Biochemist: The target is the Mycoplasma endoribonuclease YbeY: MHLSILNPLSYPLPPTLYDRLEVIYAHLKERFLIPDCEVELAIVHEEEIRRLNATYRNQDKVTDVLSFPVKTESHESFLGAIYFCYSEVINRNEDFLSGFCYLFIHSFLHLLGYEHSEEMFSLQDEIFSKFF

The starting nanobody is: QVQLQESGGGLVQAGGSLRLSCAASRSSFIIIIMNWYRQPPGMQRELVATIESLLLITYADSVKGRFTISRDRARNTVYLQMNSLKPEDTGVYYCNAIAQRWYTNEQYNYWGQGTQVTVSS

Computed backbone of the complex, before any changes:
């Protein structure tokens, strides 16, 4: 199952991003033994991510990425949704491709239940280093 | 190509409820937005509800609080639960999908044939 990249506002994406995310996604599914998982990845405007941040995180500010895990039964494959703010990914990263992929790995670990910790950061850096 | 089939329309008394369904065919396309539109008699088609993702759901002001859009991922189906129906809700309801292939950002528009909803006073 291919990664669902929801980009309804047609933000320009490097063509290589689709393939890079697919290889990373395949690695994550294999590493965590979840071959049938689904993830929604949506690219949104600053206003949308600010609203999500305010509504669900009680922080009325723009951020680069938000992750929303769903609790599923063992038979349910949908892990949740990841929302990227296009402008913030550009503004906070020297390279869009590597920045986006780094944030994707970070957000995927959140969908799996990881919290910010040295373990989580070491794991995401290890995974990131396999592709960059 | 995505094929959409609406169902669940009919005749109902004011204050009643209906649940519309829109079944989408399985395809290589990723559906990125599902919309419900309606066309009242003698009027232009208008947007009623949008579901884009888990937390990105929007309603027209005229139906907010009365209508609920939802998705069943296993059945590849989107629903419109319509409560507290009014005669003004009468019209043909259309399912609309915006879809793309997984490897590009080129978007395609698909429409169902519509289902009639009639709310009598």
């Amino acid at each position: 199952m291919h990664l669902s990249i929801l980009n309804p506002l047609s933000y320009p994406l490097p063509p290589t991003l689709y393939d890079r995310l697919e290889v990373i996604y395949a690695h994550l599914k294999e590493r965590f033994l979840i071959p049938d998982c689904e993830v929604e990845l949506a690219i949104v405007h600053e206003e949308e991510i600010r609203r999500l941040n305010a509504t669900y995180r009680n922080q009325d500010k723009v951020t680069d990425v938000l992750s929303f895990p769903v609790k599923t039964e063992s038979h349910e494959s949908f892990l949740g949704a990841i929302y990227f703010c296009y402008s913030e990914v550009i503004n906070r990263n020297e390279d869009f491709l590597s920045g986006f992929c780094y944030l994707f790995i970070h957000s995927f670990l959140h969908l799996l239940g990881y919290e910010h910790s040295e373990e989580m950061f070491s794991l995401q850096d290890e995974i990131f280093s396999k592709f960059f | 190509q995505v094929q959409l089939q609406e169902s669940g329309g009919g005749l109902v008394q004011a204050g009643g409820s209906l649940r519309l369904s829109c079944a989408a065919s399985r395809s290589s396309f990723i559906i990125i937005i599902m919309n419900w539109y309606r066309q009242p008699p003698g009027m232009q088609r208008e947007l009623v509800a949008t579901i884009e993702s888990l937390l990105l759901i929007t309603y027209a002001d005229s139906v907010k609080g009365r209508f609920t859009i939802s998705r069943d991922r296993a059945r590849n189906t989107v629903y419109l639960q319509m409560n507290s129906l009014k005669p003004e809700d009468t019209g043909v309801y259309y399912c609309n999908a915006i879809a793309q292939r997984w490897y590009t950002n080129e978007q395609y528009n698909y429409w169902g044939q519509g289902t009639q909803v009639t709310v009598s006073s």

Every structure and binding outcome we discuss is a computed prediction, not a measurement.

Numbering sequentially along each chain, is the nanobody variant with I30N and Y103R a downgrade?

Structural biologist: No, it is predicted to be essentially a lateral move. In CDR1, Asn30 trades packing against target Ser4 for a hydrogen bond to the target's Ile5 backbone. In CDR3, Arg103 forms a salt bridge with target Asp19, but Trp102 loses its hydrogen bond to target His2. The original remains our template.

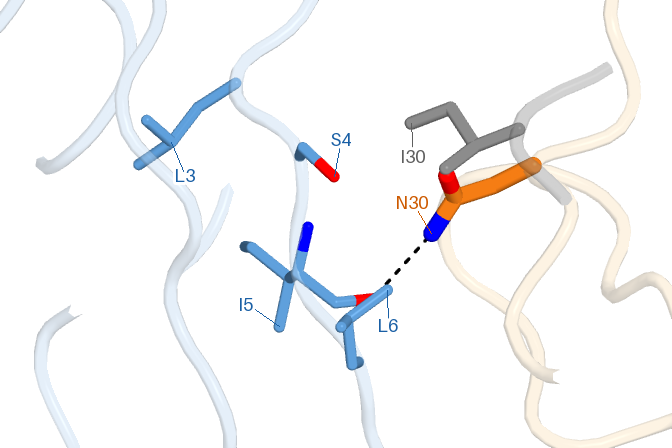
I30N beside target Ser4 and Ile5, with the old side chain gray, the new one orange and target residues blue. Each close-up shows one of several predicted models, with close polar atoms joined by dashes; a bond that most other predictions lack is treated as absent in the text.

Biochemist: How does W102Y affect complex formation?

Structural biologist: It is predicted to be disfavoured. Trp102 packs against target His2 and Glu22. Tyrosine hydrogen-bonds to Glu22 instead of His2, but its smaller ring loses the Glu22 packing, which may be the cost here.

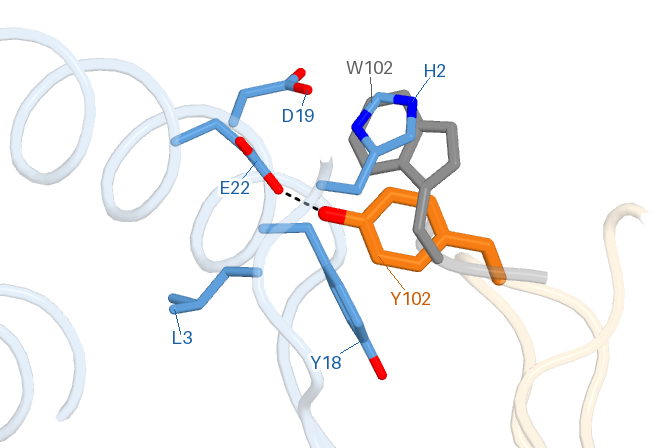
W102Y near target His2, Tyr18 and Glu22.

Biochemist: Is I31R a tighter or looser binder?

Structural biologist: Far looser, by prediction, with no reliable placement on the target. Ile31 only grazes target Leu6, so its contacts don't explain this. Perhaps it supports CDR1's shape.

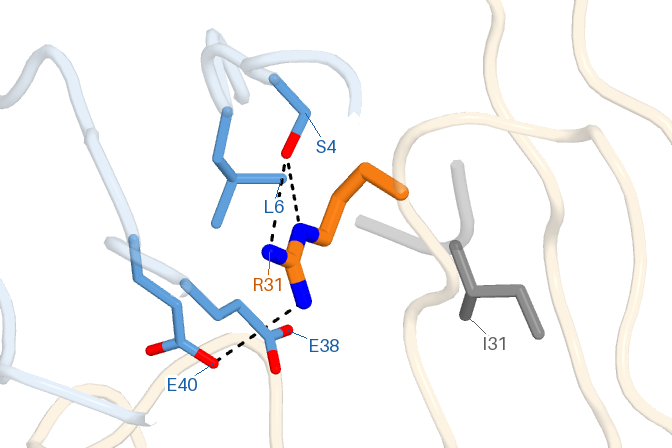
I31R near target Leu6, Glu38 and Glu40.

Biochemist: Should I30L with Y103G count as a downgrade?

Structural biologist: No, a predicted upgrade, and it becomes the template. Leu30 extends the packing from target Ser4 along the strand to Ile5 and Leu6, while position 103 still just brushes target Tyr18. Leucine's shape may suit that strand, though neither mutation is tested alone.

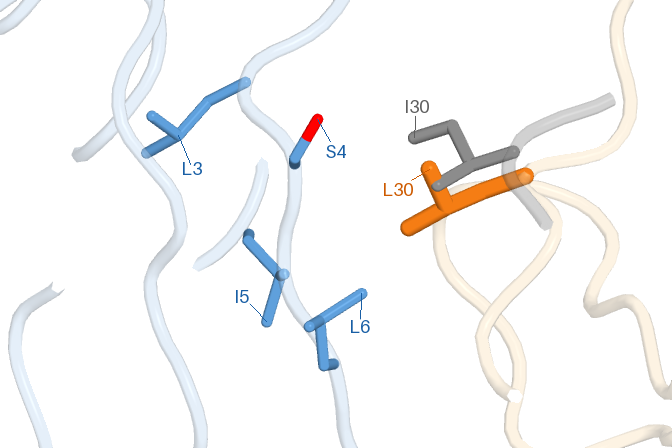
I30L against target Ser4, Ile5 and Leu6.

Biochemist: What do L30N, W102L, G103R and N105G do to complex formation?

Structural biologist: It is predicted to be strongly disfavoured. Asn30 gives up the strand packing, Leu102 leaves target His2 and Glu22, and Gly105 loses hydrogen bonds to target Asn7 and Tyr11. Arg103's salt bridge to target Asp19 apparently cannot compensate.

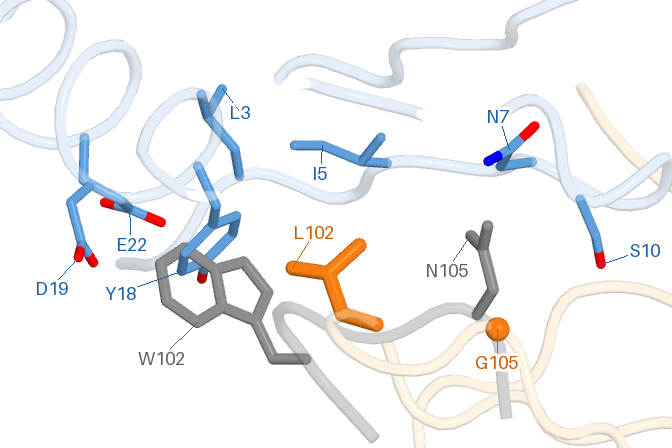
W102L and N105G near target Asn7, Ser10, Tyr18 and Glu22.

Biochemist: Tighter or looser with L30M and I33P?

Structural biologist: Much looser, the prediction says. Met30 reaches only target Ser4. Pro33 loses isoleucine's contact with target Pro8, as do the binder's Ile32 and Glu52. Proline may distort the backbone, but either mutation could contribute.

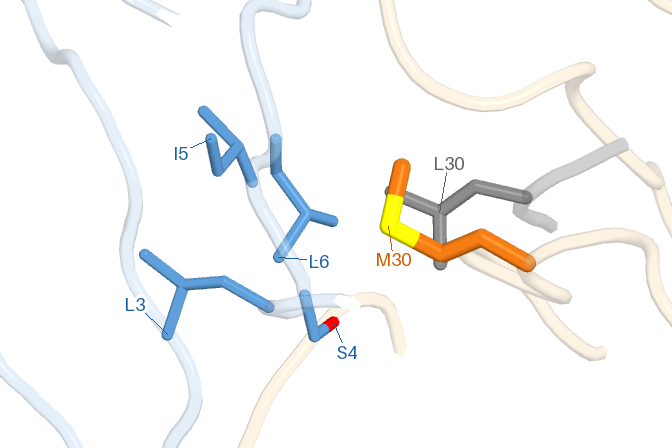
L30M beside target Ser4, Ile5 and Leu6.

Biochemist: Is combining I31T, I32V, L54A and G103R a downgrade?

Structural biologist: Yes, a large predicted one. Val32 loses target Leu6, and in CDR2, Ala54 loses target Val70 and Ala81. Thr31 remains peripheral, and Arg103 again pairs with target Asp19. Reduced hydrophobic packing is a plausible cause.

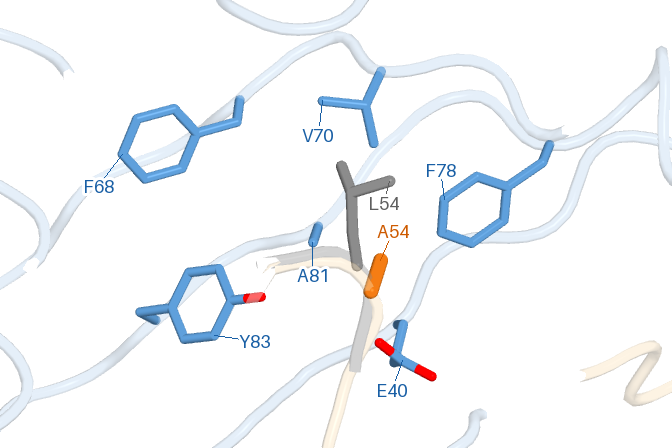
L54A near target Val70, Phe78 and Ala81.

Biochemist: How does the complex fare with S53D and L56V?

Structural biologist: Its formation is predicted to be heavily disfavoured, with no dependable binding arrangement. In the template, Ser53 hydrogen-bonds to target Tyr83, and Leu56 rests against target Glu48, Leu52 and Tyr83. Aspartate could be repelled by nearby acidic residues, and valine may be too short.

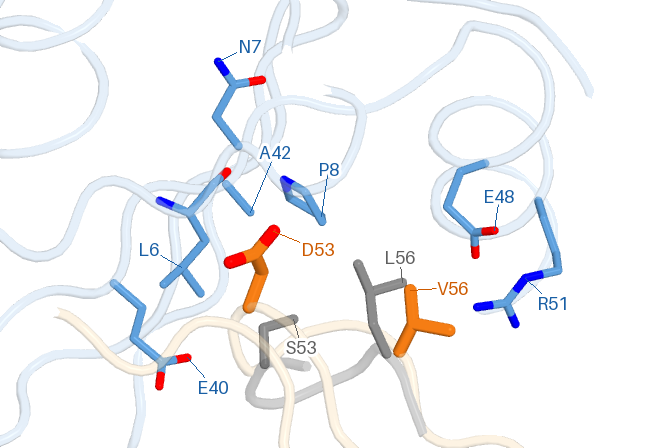
S53D and L56V laid onto the template's pose, near target Glu40, Ala42 and Glu48.

Biochemist: Does T104I with N105L bind more tightly or loosely?

Structural biologist: Far more loosely, as modelled. Position 104 has little contact either way. Leu105 still touches target Ser10, but loses asparagine's hydrogen bonds to target Asn7 and the Ser10 and Tyr11 backbone. This loop seems to favour a polar partner.

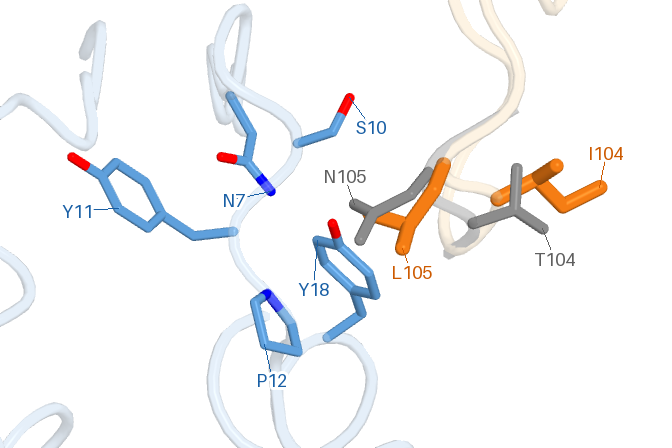
T104I and N105L near target Asn7, Ser10, Tyr11 and Tyr18.

Biochemist: Would L54Y, W102H, N105F and Q107S be a downgrade?

Structural biologist: Yes, a steep one in the prediction. Tyr54 adds packing against target Phe68, but His102 and Ser107 make no stable contact, and Phe105 replaces hydrogen bonds with packing on target Asn7 and Leu13. CDR3's losses may outweigh any gain at 54.

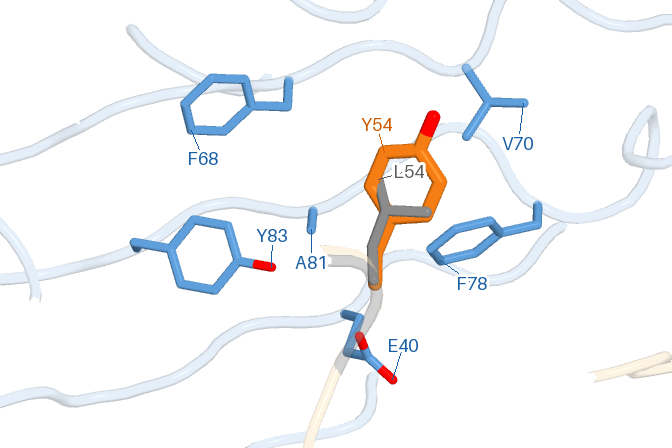
L54Y among target Phe68, Val70, Phe78 and Ala81.

Biochemist: What happens to complex formation with I32H and Q107R?

Structural biologist: It is predicted to be greatly disfavoured. His32 stops packing against target Pro8, and Arg107 loses glutamine's hydrogen bond to that residue's backbone. Both now bond to the target's Asn7 backbone, while the binder's Gln100 and Asn105 lose their bonds to Asn7. The newcomers may be displacing better partners.

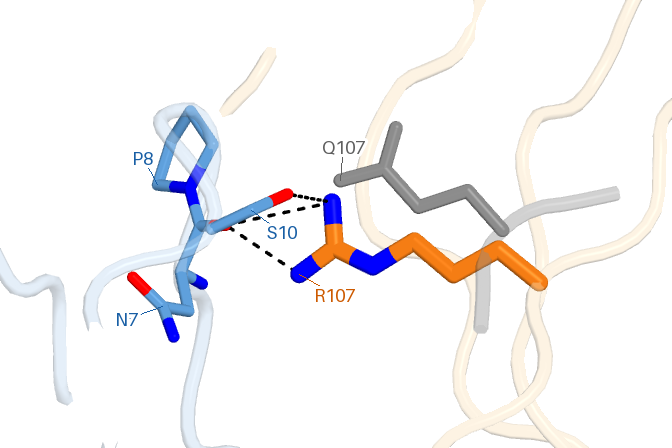
Q107R beside target Asn7, Pro8 and Ser10.

Biochemist: Is L54I tighter or looser?

Structural biologist: Tighter, by prediction, so it is the new template. Ile54 keeps the backbone hydrogen bond to target Glu40 and the packing against target Phe78 and Ala81, but leaves Val70. The binder's Leu55 gains a backbone hydrogen bond to target Arg51, and its Glu52 reaches target Leu6. Branching nearer the backbone may seat CDR2 better.

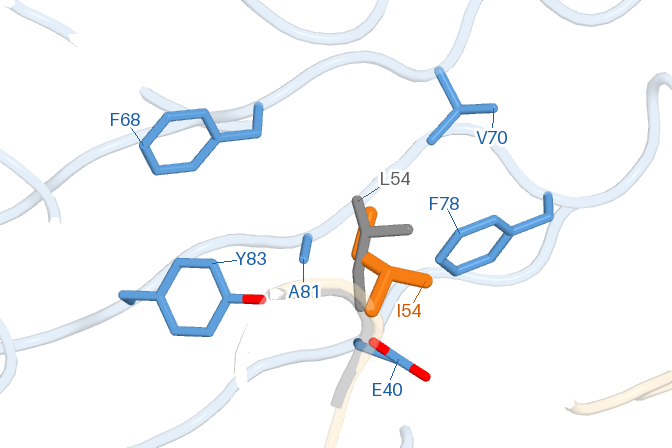
L54I near target Glu40, Val70, Phe78 and Ala81.

Biochemist: Do S53P, I54T, W102G and G103S amount to a downgrade?

Structural biologist: Yes, a severe predicted downgrade, with no trustworthy complex. Proline lacks the hydroxyl Ser53 can offer target Tyr83, threonine is less hydrophobic for target Phe78 and Ala81, and glycine removes Trp102's broad packing surface. Their effects cannot be separated.

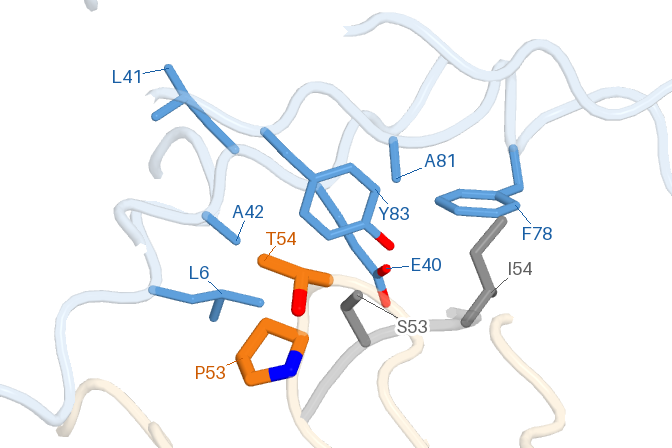
S53P and I54T laid onto the template's pose, near target Glu40, Phe78, Ala81 and Tyr83.

Biochemist: How do W102Y and Q107N affect complex formation?

Structural biologist: It is predicted to be disfavoured. Tyr102 hydrogen-bonds to target Glu22 but loses tryptophan's packing against target Leu3 and Ile5. Asn107, shorter than glutamine, loses the hydrogen bonds to target Pro8 and Ser10. Both may lack reach here.

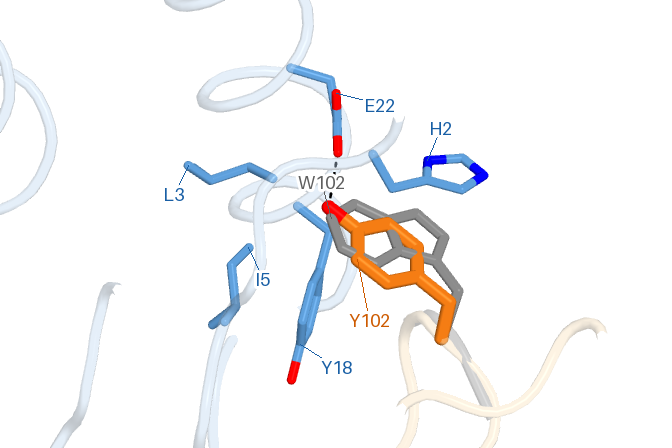
W102Y near target Leu3, Ile5, Tyr18 and Glu22.

Biochemist: Tighter or looser for I32V with W102Y?

Structural biologist: Predicted looser. Val32 retains target Leu6 and Pro8. Tyr102 hydrogen-bonds to target Leu3 and Glu22, but packs over less surface than tryptophan. The binder's Glu52 and Leu55 also lose their links to target Leu6 and Arg51, which may matter.

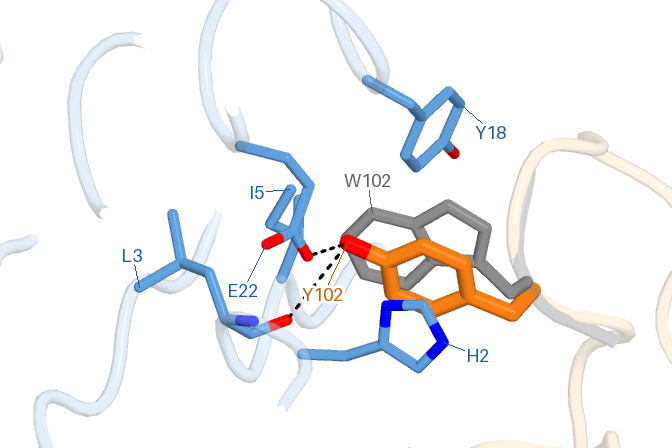
W102Y beside target His2, Leu3 and Glu22.

Biochemist: Is L55Y a downgrade?

Structural biologist: Yes, and predicted to be a large one. Leu55 nestles among target Leu52, Tyr56, Phe68 and Tyr83. Tyrosine keeps the aromatic neighbours but loses Leu52 and the backbone hydrogen bond to target Arg51. Its ring probably fits this pocket poorly.

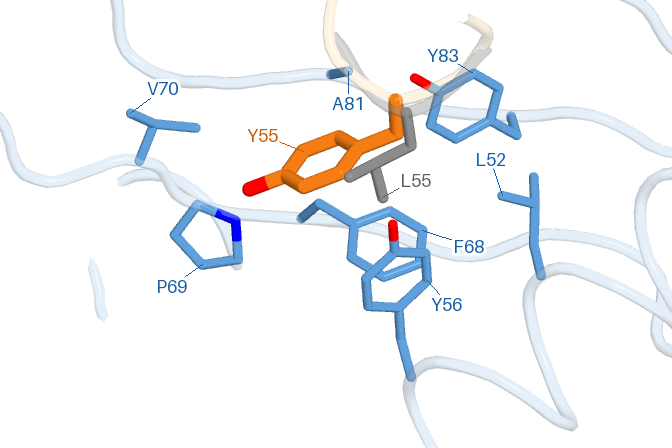
L55Y among target Leu52, Tyr56, Phe68 and Tyr83.

Biochemist: What does I32V alone do to complex formation?

Structural biologist: It is predicted to be disfavoured. With one methyl group less, Val32 holds target Pro8 but loses Leu6, as does the binder's Glu52. In this template, that seems to leave Leu6 poorly covered.

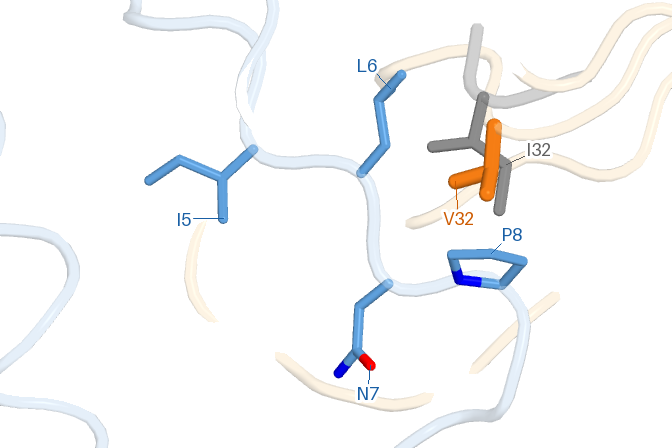
I32V beside target Leu6 and Pro8.

Biochemist: And is the variant with I32V, E52V, W102Y and Q107N tighter or looser?

Structural biologist: Tighter, by prediction, and it becomes the template. Val32 and Val52 both pack against target Leu6 and Pro8, and framework Arg73 joins them at Leu6. Tyr102 rests on target Tyr18 and Glu22, while Asn107 only skims target Ser10. The other three mutations appear in poorer variants, so E52V may make the difference by replacing a charge beside a hydrophobic patch. It is never tested alone, however.

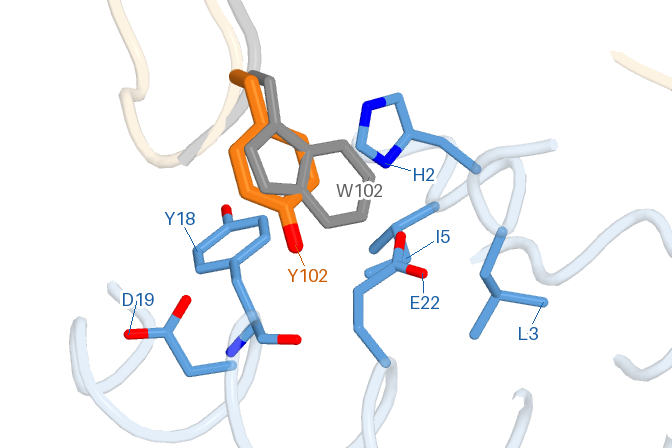
W102Y near target Tyr18 and Glu22.

Biochemist: Which design is best overall?

Structural biologist: That one, which carries I30L, I32V, E52V, L54I, W102Y, Y103G and Q107N and is predicted to bind far better than the start: QVQLQESGGGLVQAGGSLRLSCAASRSSFLIVIMNWYRQPPGMQRELVATIVSILLITYADSVKGRFTISRDRARNTVYLQMNSLKPEDTGVYYCNAIAQRYGTNENYNYWGQGTQVTVSS

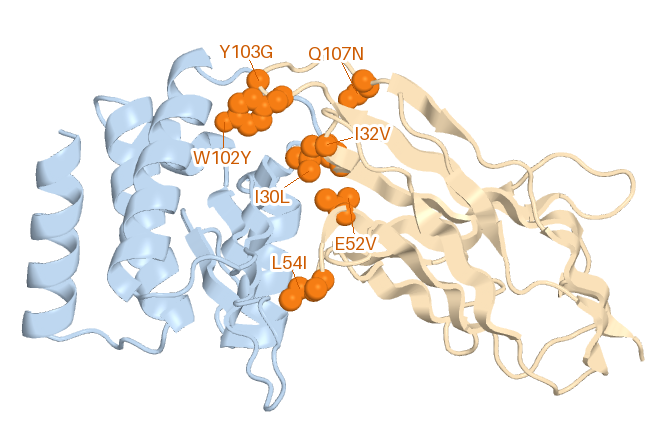
The final complex, with the target pale blue, the binder pale orange and side chains that differ from the start as orange spheres.

Biochemist: What does this target want from a binder?

Structural biologist: The predictions favour aliphatic side chains at binder positions 30, 32, 33 and 52, covering the target from Ser4 to Pro8. In CDR2, they favour Ile54 against target Phe78 and Ala81, Leu55 in the aromatic pocket, and Ser53 and Leu56 beside target Tyr83.

The best design also keeps polar partners: Gln100 and Asn105 for the target loop around Asn7 and Ser10, and Arg73 for target Glu40. Position 102 appears to need a large aromatic against target Tyr18 and Glu22.

The clearest things to avoid are arginine at 31 and tyrosine at 55. Variants that replace Ser53 or Asn105, or put proline at 33, also fare badly, though always with other mutations present. Valine at 32 and tyrosine at 102 depend on context: each is predicted to weaken binding alone, yet both belong to the best combination.